Biochemist: Which surface of the target does this nanobody cover? The target is a response regulator, or possibly one domain of it.

Target sequence: MDISNNNQKKILLVEDDDNLANVYLARLEVEGFIVRRVPNGEDALASAIEFKPDLVLLDVMMPKVSGFDVLDILRNTPETANLKIIMLTALSQDNDKARANQLGADDYLVKSQVVIADVVDRIKSQLGVND

Starting nanobody: EVQVVESGGGLVQPGGSLRLSCAASGFSIDTDVVWLGWYRQAPGNQHERVAIIFSWDITLYPDSVKGRFTISRDNAKNTGYLQMNSLKSEDTAVYYCATSVRLGGGKGTDYWGQGTQVTVSS

Folding the sequences together gives this model.
Amino acid sequence: MDISNNNQKKILLVEDDDNLANVYLARLEVEGFIVRRVPNGEDALASAIEFKPDLVLLDVMMPKVSGFDVLDILRNTPETANLKIIMLTALSQDNDKARANQLGADDYLVKSQVVIADVVDRIKSQLGVND
Amino acid sequence: EVQVVESGGGLVQPGGSLRLSCAASGFSIDTDVVWLGWYRQAPGNQHERVAIIFSWDITLYPDSVKGRFTISRDNAKNTGYLQMNSLKSEDTAVYYCATSVRLGGGKGTDYWGQGTQVTVSS
């Protein structure tokens, strides 16, 4: 059963690179998701609460408020504690992945090790919209 | 012992202002807090968050109070505040200070105050 469009799942994309963000926006919208992009961690905190996404795709390397800071705060905030959060980041060291897992990330994808189709598949898996 | 205690509630006319205080003890509002927030509950309703402040002084408000309520904190006094302006009858509720506190690492623990009554009535 194809249920990918039944609920119009909402994705918050946290990515500071405009070119990469536009590629993800275009692909995710073609997949039928409602997508909001924010370029920094401060806006990610605000949007996670106000936009009420079904899933956050979260970069780590951001100035001031990092993706680890966003993840930590969201998991400790009642309204967002159970959000699906996939880290999508250039950081590939085992200790970074372990830290994300300890903070409660649902998945961790390294940008150099995935293509966009992989990311879409992981989003669908977390949201339970796989075919 | 970790606790927060609200004060500053009372009876106020429509259009008036009140400032609520949230005195923290047993932890540092500056260094031990993931978030500090103000919630309200009117009879028969669920708790509604009306303000929250995170690290780096990032603040959020629902549309019902945006532009009228301001959350802040004074780290030297270990106290959070909610300034409420242009008060309306629908703002009548018990107001609670709540915070997520992390003293030893790991997940923060939520603490709630006892509440302070705000009544907006002529």

Structural biologist: It covers a largely helical face and the adjoining loops, where the target's hydrophobic I49, V65 and I73 lie among acidic residues such as E42, D69, D72 and E79. The structures and binding outcomes here are all computed, not measured. Residues are numbered sequentially along each chain, without an antibody numbering scheme.

Biochemist: Let's call the best design so far the incumbent, and make each step from it. Does W35S/I58L improve or worsen binding?

Structural biologist: It worsens predicted binding greatly. The binder's W35, in CDR1, hydrogen-bonds to the backbone of target N76 and rests against T77 and P78, while I58, in CDR2, touches target E42. The variant has no reliable docked arrangement. Serine may be too small to replace the ring, but either substitution could be responsible.

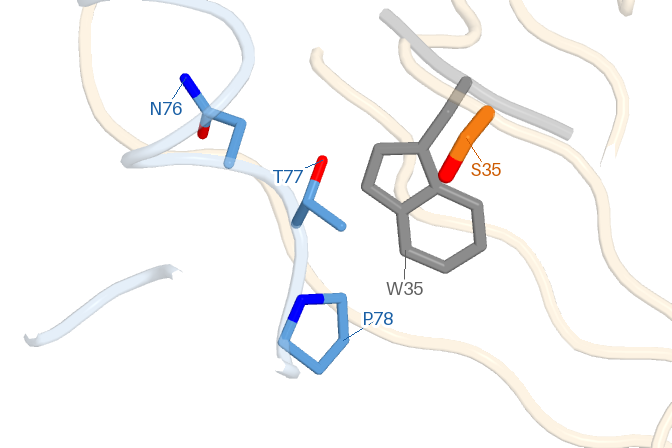
W35S beside target N76, T77 and P78, with the old side chain gray, the new one orange and target residues blue. Dashes in these pictures mark polar contacts in a single prediction; the text counts only contacts that most of the models share.

Biochemist: Does F54L/I58L raise, lower or preserve binding?

Structural biologist: It lowers it sharply in the prediction. F54, in CDR2, lies against the target's I49 and I73, a natural setting for a phenyl ring. Leucine is still hydrophobic but lacks that broad face. The variant cannot be placed with confidence, and I58L again clouds the attribution.

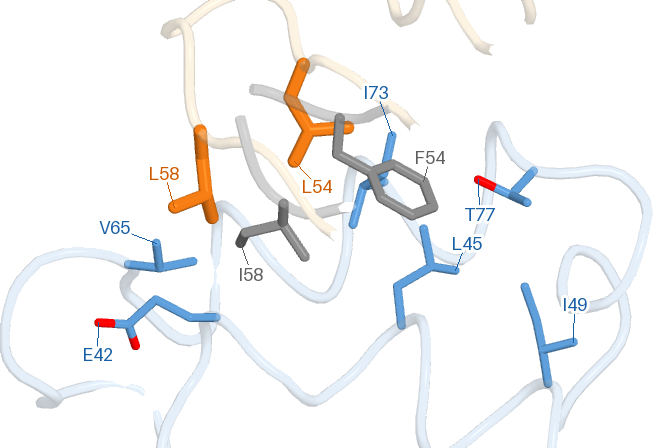
F54L/I58L with target E42, L45, I49, V65, I73 and T77.

Biochemist: Does F54N/S100T make the nanobody less effective at binding?

Structural biologist: Yes, it is predicted to be far less effective. Asparagine would put a polar amide against those two target isoleucines, which seems a poor match. S100, in CDR3, only grazes target N76 beforehand, but without a dependable pose I cannot dismiss an effect of threonine there.

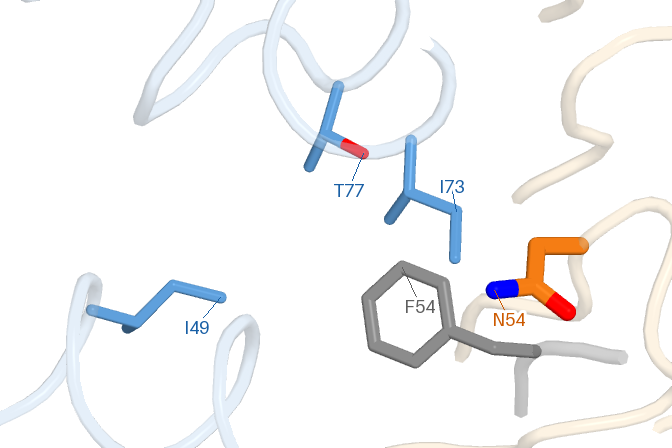
F54N with target I49, I73 and T77.

Biochemist: Is G108P something I'd regret ordering?

Structural biologist: Probably; predicted binding gets worse. G108, in CDR3, uses its backbone to hydrogen-bond to target N76. Proline restricts backbone angles and has no amide hydrogen, so it may disturb that bond or the loop's shape. That remains an inference, since the variant's placement is uncertain.

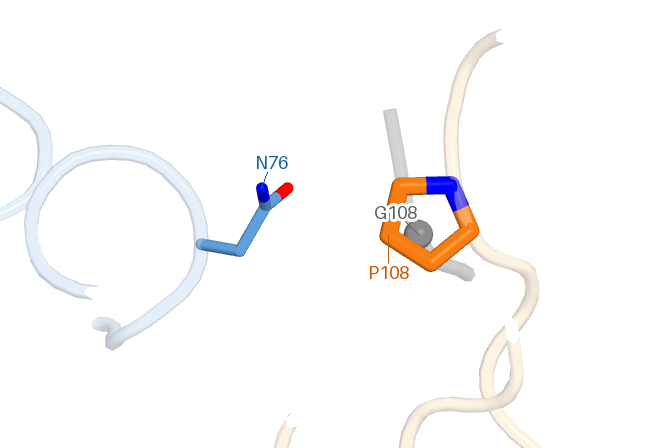
G108P next to target N76.

Biochemist: Can you tell me whether F54T/S100Q improves or worsens binding?

Structural biologist: It worsens modelled binding by a wide margin, and no convincing complex emerges. Threonine would cover much less of target I49 and I73 than phenylalanine does, while glutamine needs more room than serine near target N76. Each loss of F54 has fared badly, though always alongside another substitution.

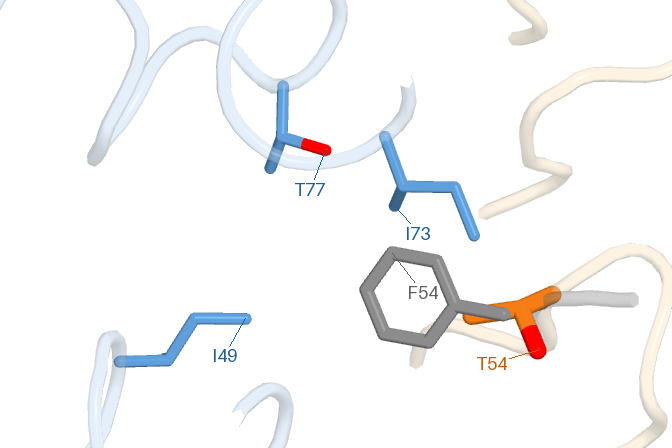
F54T overlaid on the earlier design's pose, with target I49, I73 and T77.

Biochemist: Would W56Y/R102L raise binding, lower it or preserve it?

Structural biologist: Lower it, and steeply, by the computation. W56, in CDR2, spreads across the target's K64, V65, D69 and I73, and R102, in CDR3, forms a salt bridge with target D72. Tyrosine keeps a ring, but leucine cannot keep the charge pair. That is a plausible cost, although the substitutions are not separated and their new contacts are unresolved.

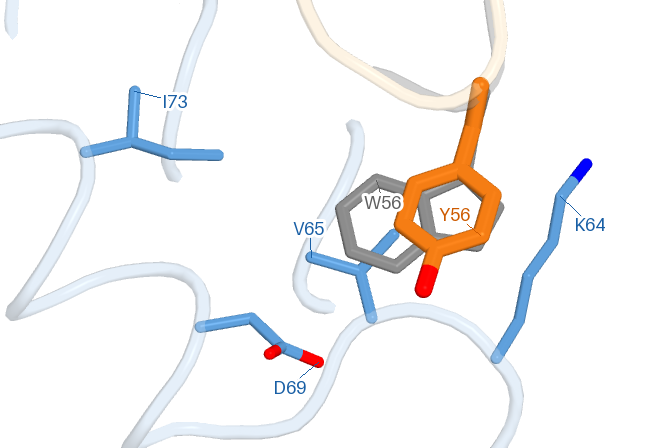
W56Y overlaid on the earlier design's pose, with target K64, V65, D69 and I73.

Biochemist: Does V34M render the binder less effective?

Structural biologist: No, it is predicted to be more effective. V34, in CDR1, touches target I73 and N76. Methionine keeps both and also reaches D72. Its longer, flexible, uncharged side chain probably follows the helix surface better than branched valine can. This variant replaces the starting design as the incumbent.

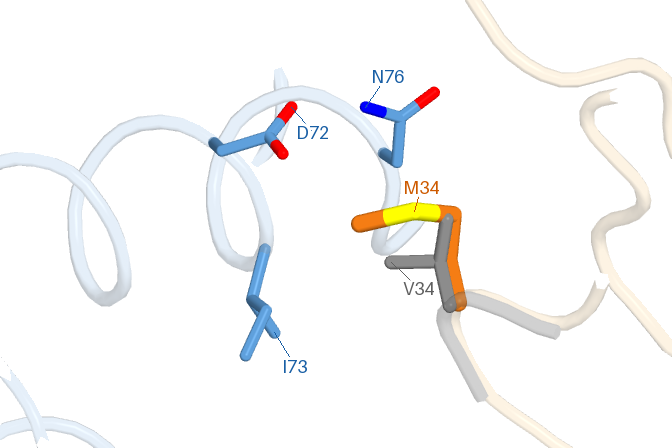
V34M with target D72, I73 and N76.

Biochemist: Would I regret ordering I58K/L60I?

Structural biologist: Probably; expected binding gets much worse. In the incumbent's CDR2, I58 meets target E42 and L60 sits against target A46 and I49. Lysine near a glutamate sounds attractive, but there is no trustworthy pose to support a salt bridge. Either the added charge or the shifted branch point at position 60 could spoil the fit.

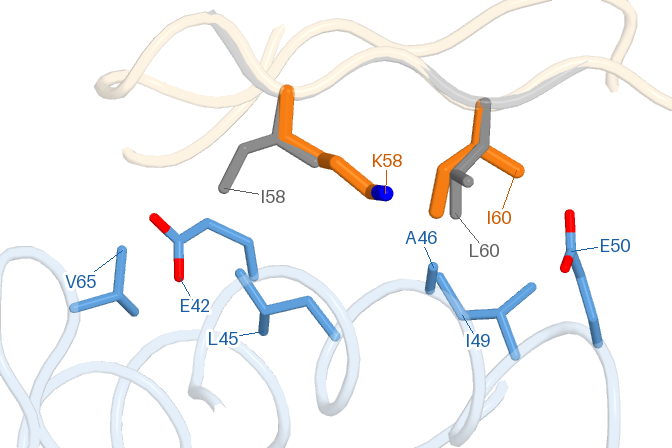
I58K/L60I overlaid on the earlier design's pose, with target residues including E42, A46 and I49.

Biochemist: Does M34V/W56F improve or worsen binding?

Structural biologist: Neither; it looks neutral in the prediction, so the incumbent stays. Returning to valine gives up the contact with target D72, while phenylalanine keeps target K64, V65 and D69 but loses I73. Since valine is otherwise the poorer choice at position 34, the tie suggests that W56F makes up the difference. The contacts don't show why.

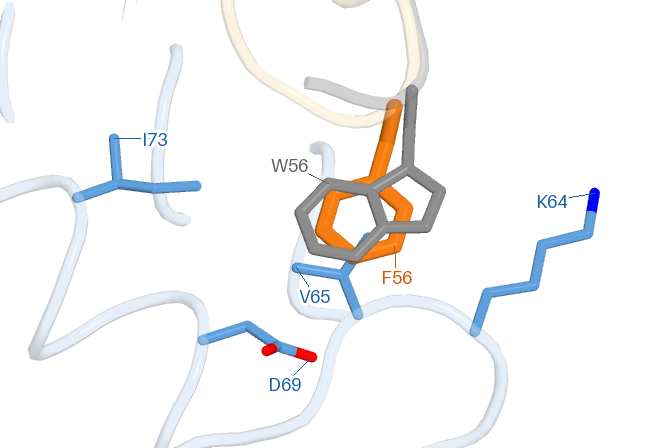
W56F with target K64, V65, D69 and I73.

Biochemist: Is binding raised, lowered or preserved by M34K/L60Y?

Structural biologist: Greatly lowered, as modelled. Lysine brings a charge to where methionine meets target D72, I73 and N76, and tyrosine adds bulk where leucine meets target A46 and I49. The variant finds no clear docking position, so any attraction to D72 is apparently insufficient to rescue this pair.

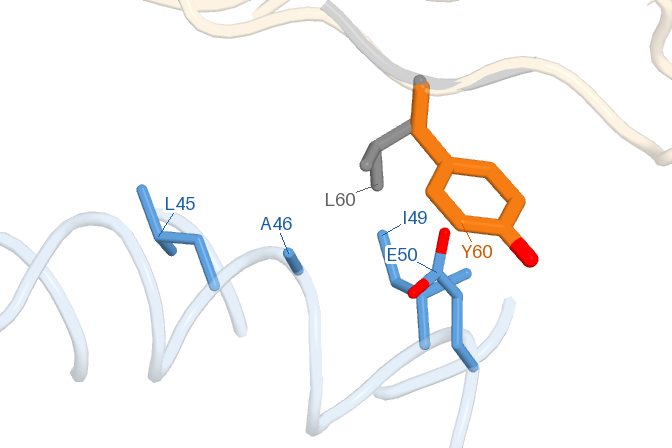
L60Y overlaid on the earlier design's pose, with target L45, A46, I49 and E50.

Biochemist: Does M34T/I58M leave the nanobody less effective?

Structural biologist: Yes, it is expected to bind far less well. Threonine is short and branched like valine, so it probably lacks methionine's reach to target D72. Position 58, meanwhile, trades a compact side chain for a flexible one beside target E42. With the bound arrangement uncertain, either could be at fault.

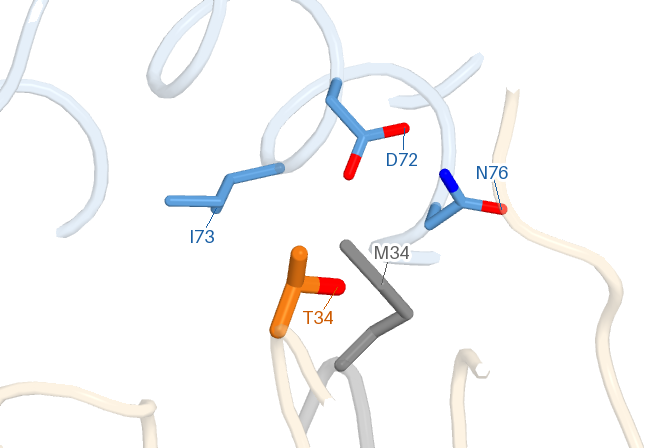
M34T with target D72, I73 and N76.

Biochemist: Would I regret ordering I58H on its own?

Structural biologist: Probably; computed binding gets far worse, and here position 58 alone is responsible. Isoleucine's contact with target E42 hardly explains so large a loss, and the variant has no reliable pose. Target L45 and V65 lie nearby, though, so I suspect this spot suits an aliphatic side chain better than a polar ring.

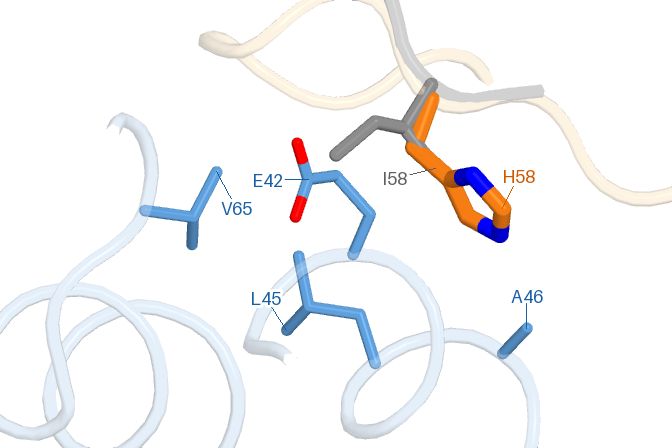
I58H overlaid on the earlier design's pose, with target E42, L45, A46 and V65.

Biochemist: Can you tell me whether S55K/W56F improves or worsens binding?

Structural biologist: It improves predicted binding. S55, in CDR2, has no consistent contact with the target, and lysine just brushes target I73. Phenylalanine keeps tryptophan's contacts with target V65, D69 and I73 while letting go of K64. The smaller ring may fit more easily, as the earlier tie suggests, and a positive charge may suit this acidic face, though K55 forms no salt bridge. Both substitutions join M34 in the incumbent.

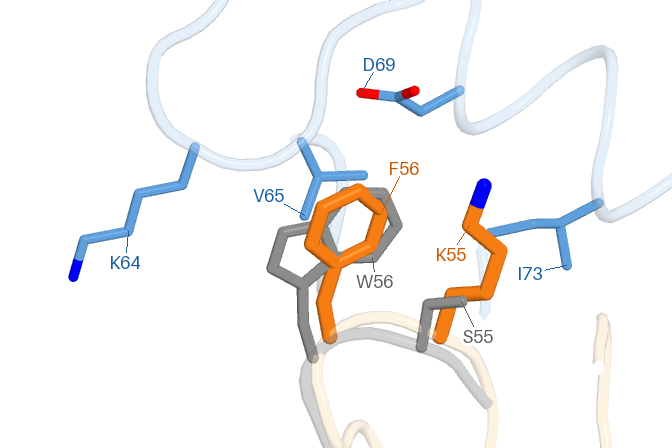
S55K/W56F with target K64, V65, D69 and I73.

Biochemist: Does W35Y/L60V raise, lower or preserve binding?

Structural biologist: It raises modelled binding greatly. Tyrosine loses tryptophan's hydrogen bond to the target backbone but lies against N76, T77 and P78. Valine keeps target A46 and I49 and adds E50. Elsewhere, the binder's F54 and I58 now reach target L45, and its framework R49 rests against target E79, its salt-bridge partner. Smaller side chains may let the whole surface settle closer, but I cannot credit either alone. The incumbent takes both.

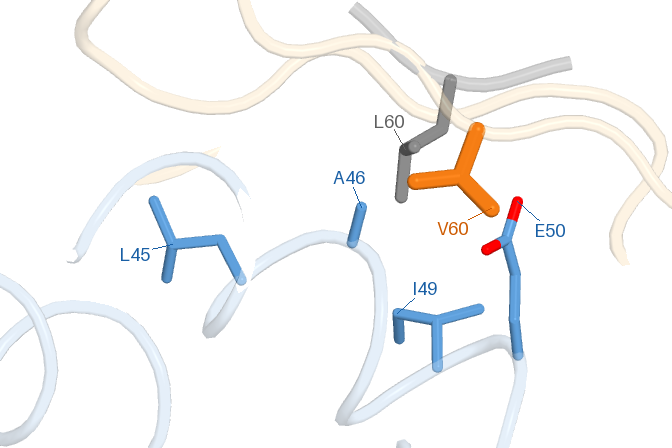
L60V with target L45, A46, I49 and E50.

Biochemist: Does Y35L render the binder less effective?

Structural biologist: Yes, far less effective in the prediction. Tyrosine spans target N76, T77 and P78, whereas leucine touches only T77, and the binder's K55 also loses target I73. Binder Y39 gains a hydrogen bond to target E79 and binder R49 meets target I49, but these do not compensate. The stretch where the helix turns into a loop seems to need a broad aromatic face.

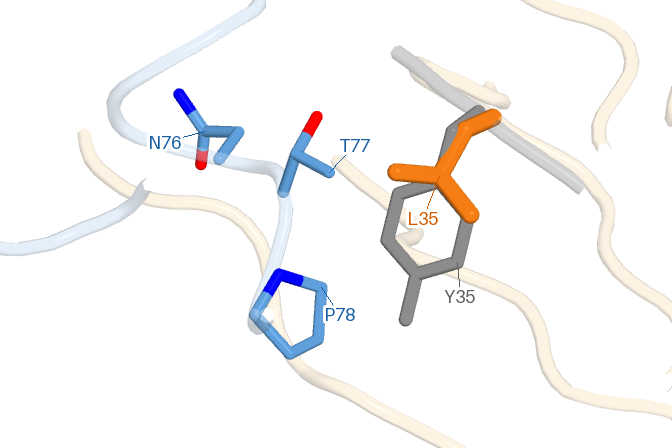
Y35L with target N76, T77 and P78.

Biochemist: Is M34D/G108N something I'd regret ordering?

Structural biologist: Probably; expected binding gets much worse. Aspartate still touches target I73 and N76, and even hydrogen-bonds to N76, but it puts a negative charge close to target D72. Asparagine at 108 touches target N76 without glycine's backbone hydrogen bond. Repulsion and the lost bond are both plausible causes.

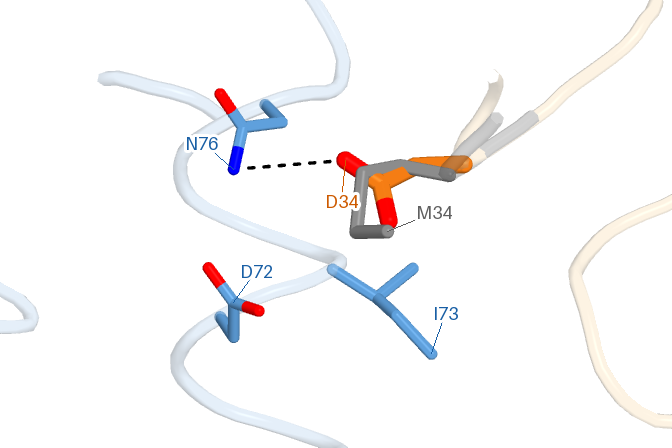
M34D with target D72, I73 and N76.

Biochemist: Does Y35T/V60F improve or worsen binding?

Structural biologist: It worsens computed binding sharply. Threonine, like leucine at position 35, keeps target T77 but loses N76 and P78. Phenylalanine at 60 touches target I49 and E50 but no longer A46, perhaps because it is too large to sit where valine does. Losing the ring at 35 might suffice, so the cost of V60F is uncertain.

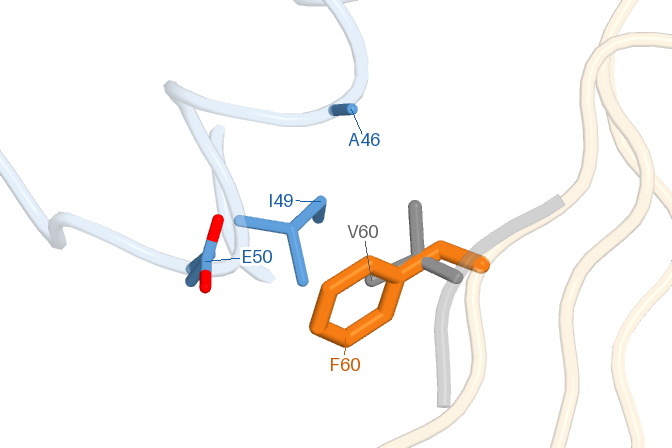
V60F with target A46, I49 and E50.

Biochemist: Which design comes out best overall?

Structural biologist: The incumbent carrying V34M/W35Y/S55K/W56F/L60V. It is predicted to bind far better than the start, and its interface is modelled with confidence.

Final nanobody: EVQVVESGGGLVQPGGSLRLSCAASGFSIDTDVMYLGWYRQAPGNQHERVAIIFKFDITVYPDSVKGRFTISRDNAKNTGYLQMNSLKSEDTAVYYCATSVRLGGGKGTDYWGQGTQVTVSS

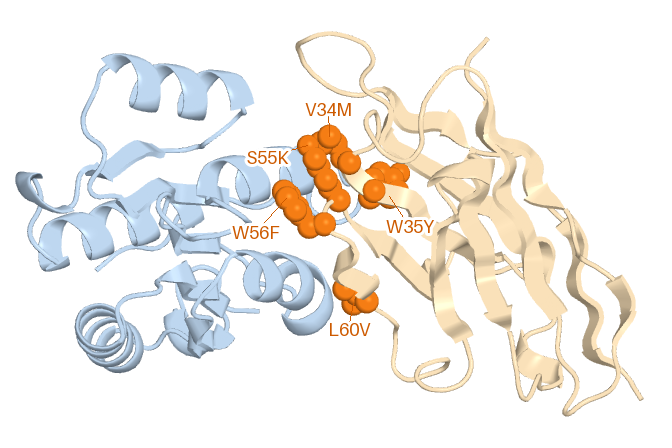
The whole final complex, with the target pale blue, the binder pale orange and the side chains that differ from the start as orange spheres.

Biochemist: So what does this target want from a binder?

Structural biologist: The predictions favor a closely fitted hydrophobic centre from CDR2. That means aromatic F54 over target L45, I49, I73 and T77, and F56 against target V65, D69 and I73. Beside them, aliphatic I58 meets target E42 and L45, and compact V60 meets target A46, I49 and E50. In CDR1, they favor long, uncharged M34 along target D72, I73 and N76, and a ring at 35, tyrosine in the best design, across target N76, T77 and P78.

Around that centre, the favored design pairs positive side chains with the target's acids: binder R102 with D72, and framework R49 and K66 with E79 and E50. Binder S100 and the backbone of G108 both hydrogen-bond to target N76.

The clearest things to avoid are leucine at 35, histidine at 58 and proline at 108, each unfavorable alone. The paired substitutions argue, less directly, against replacing F54 or R102, putting a charge at 34, or crowding position 60 with a ring.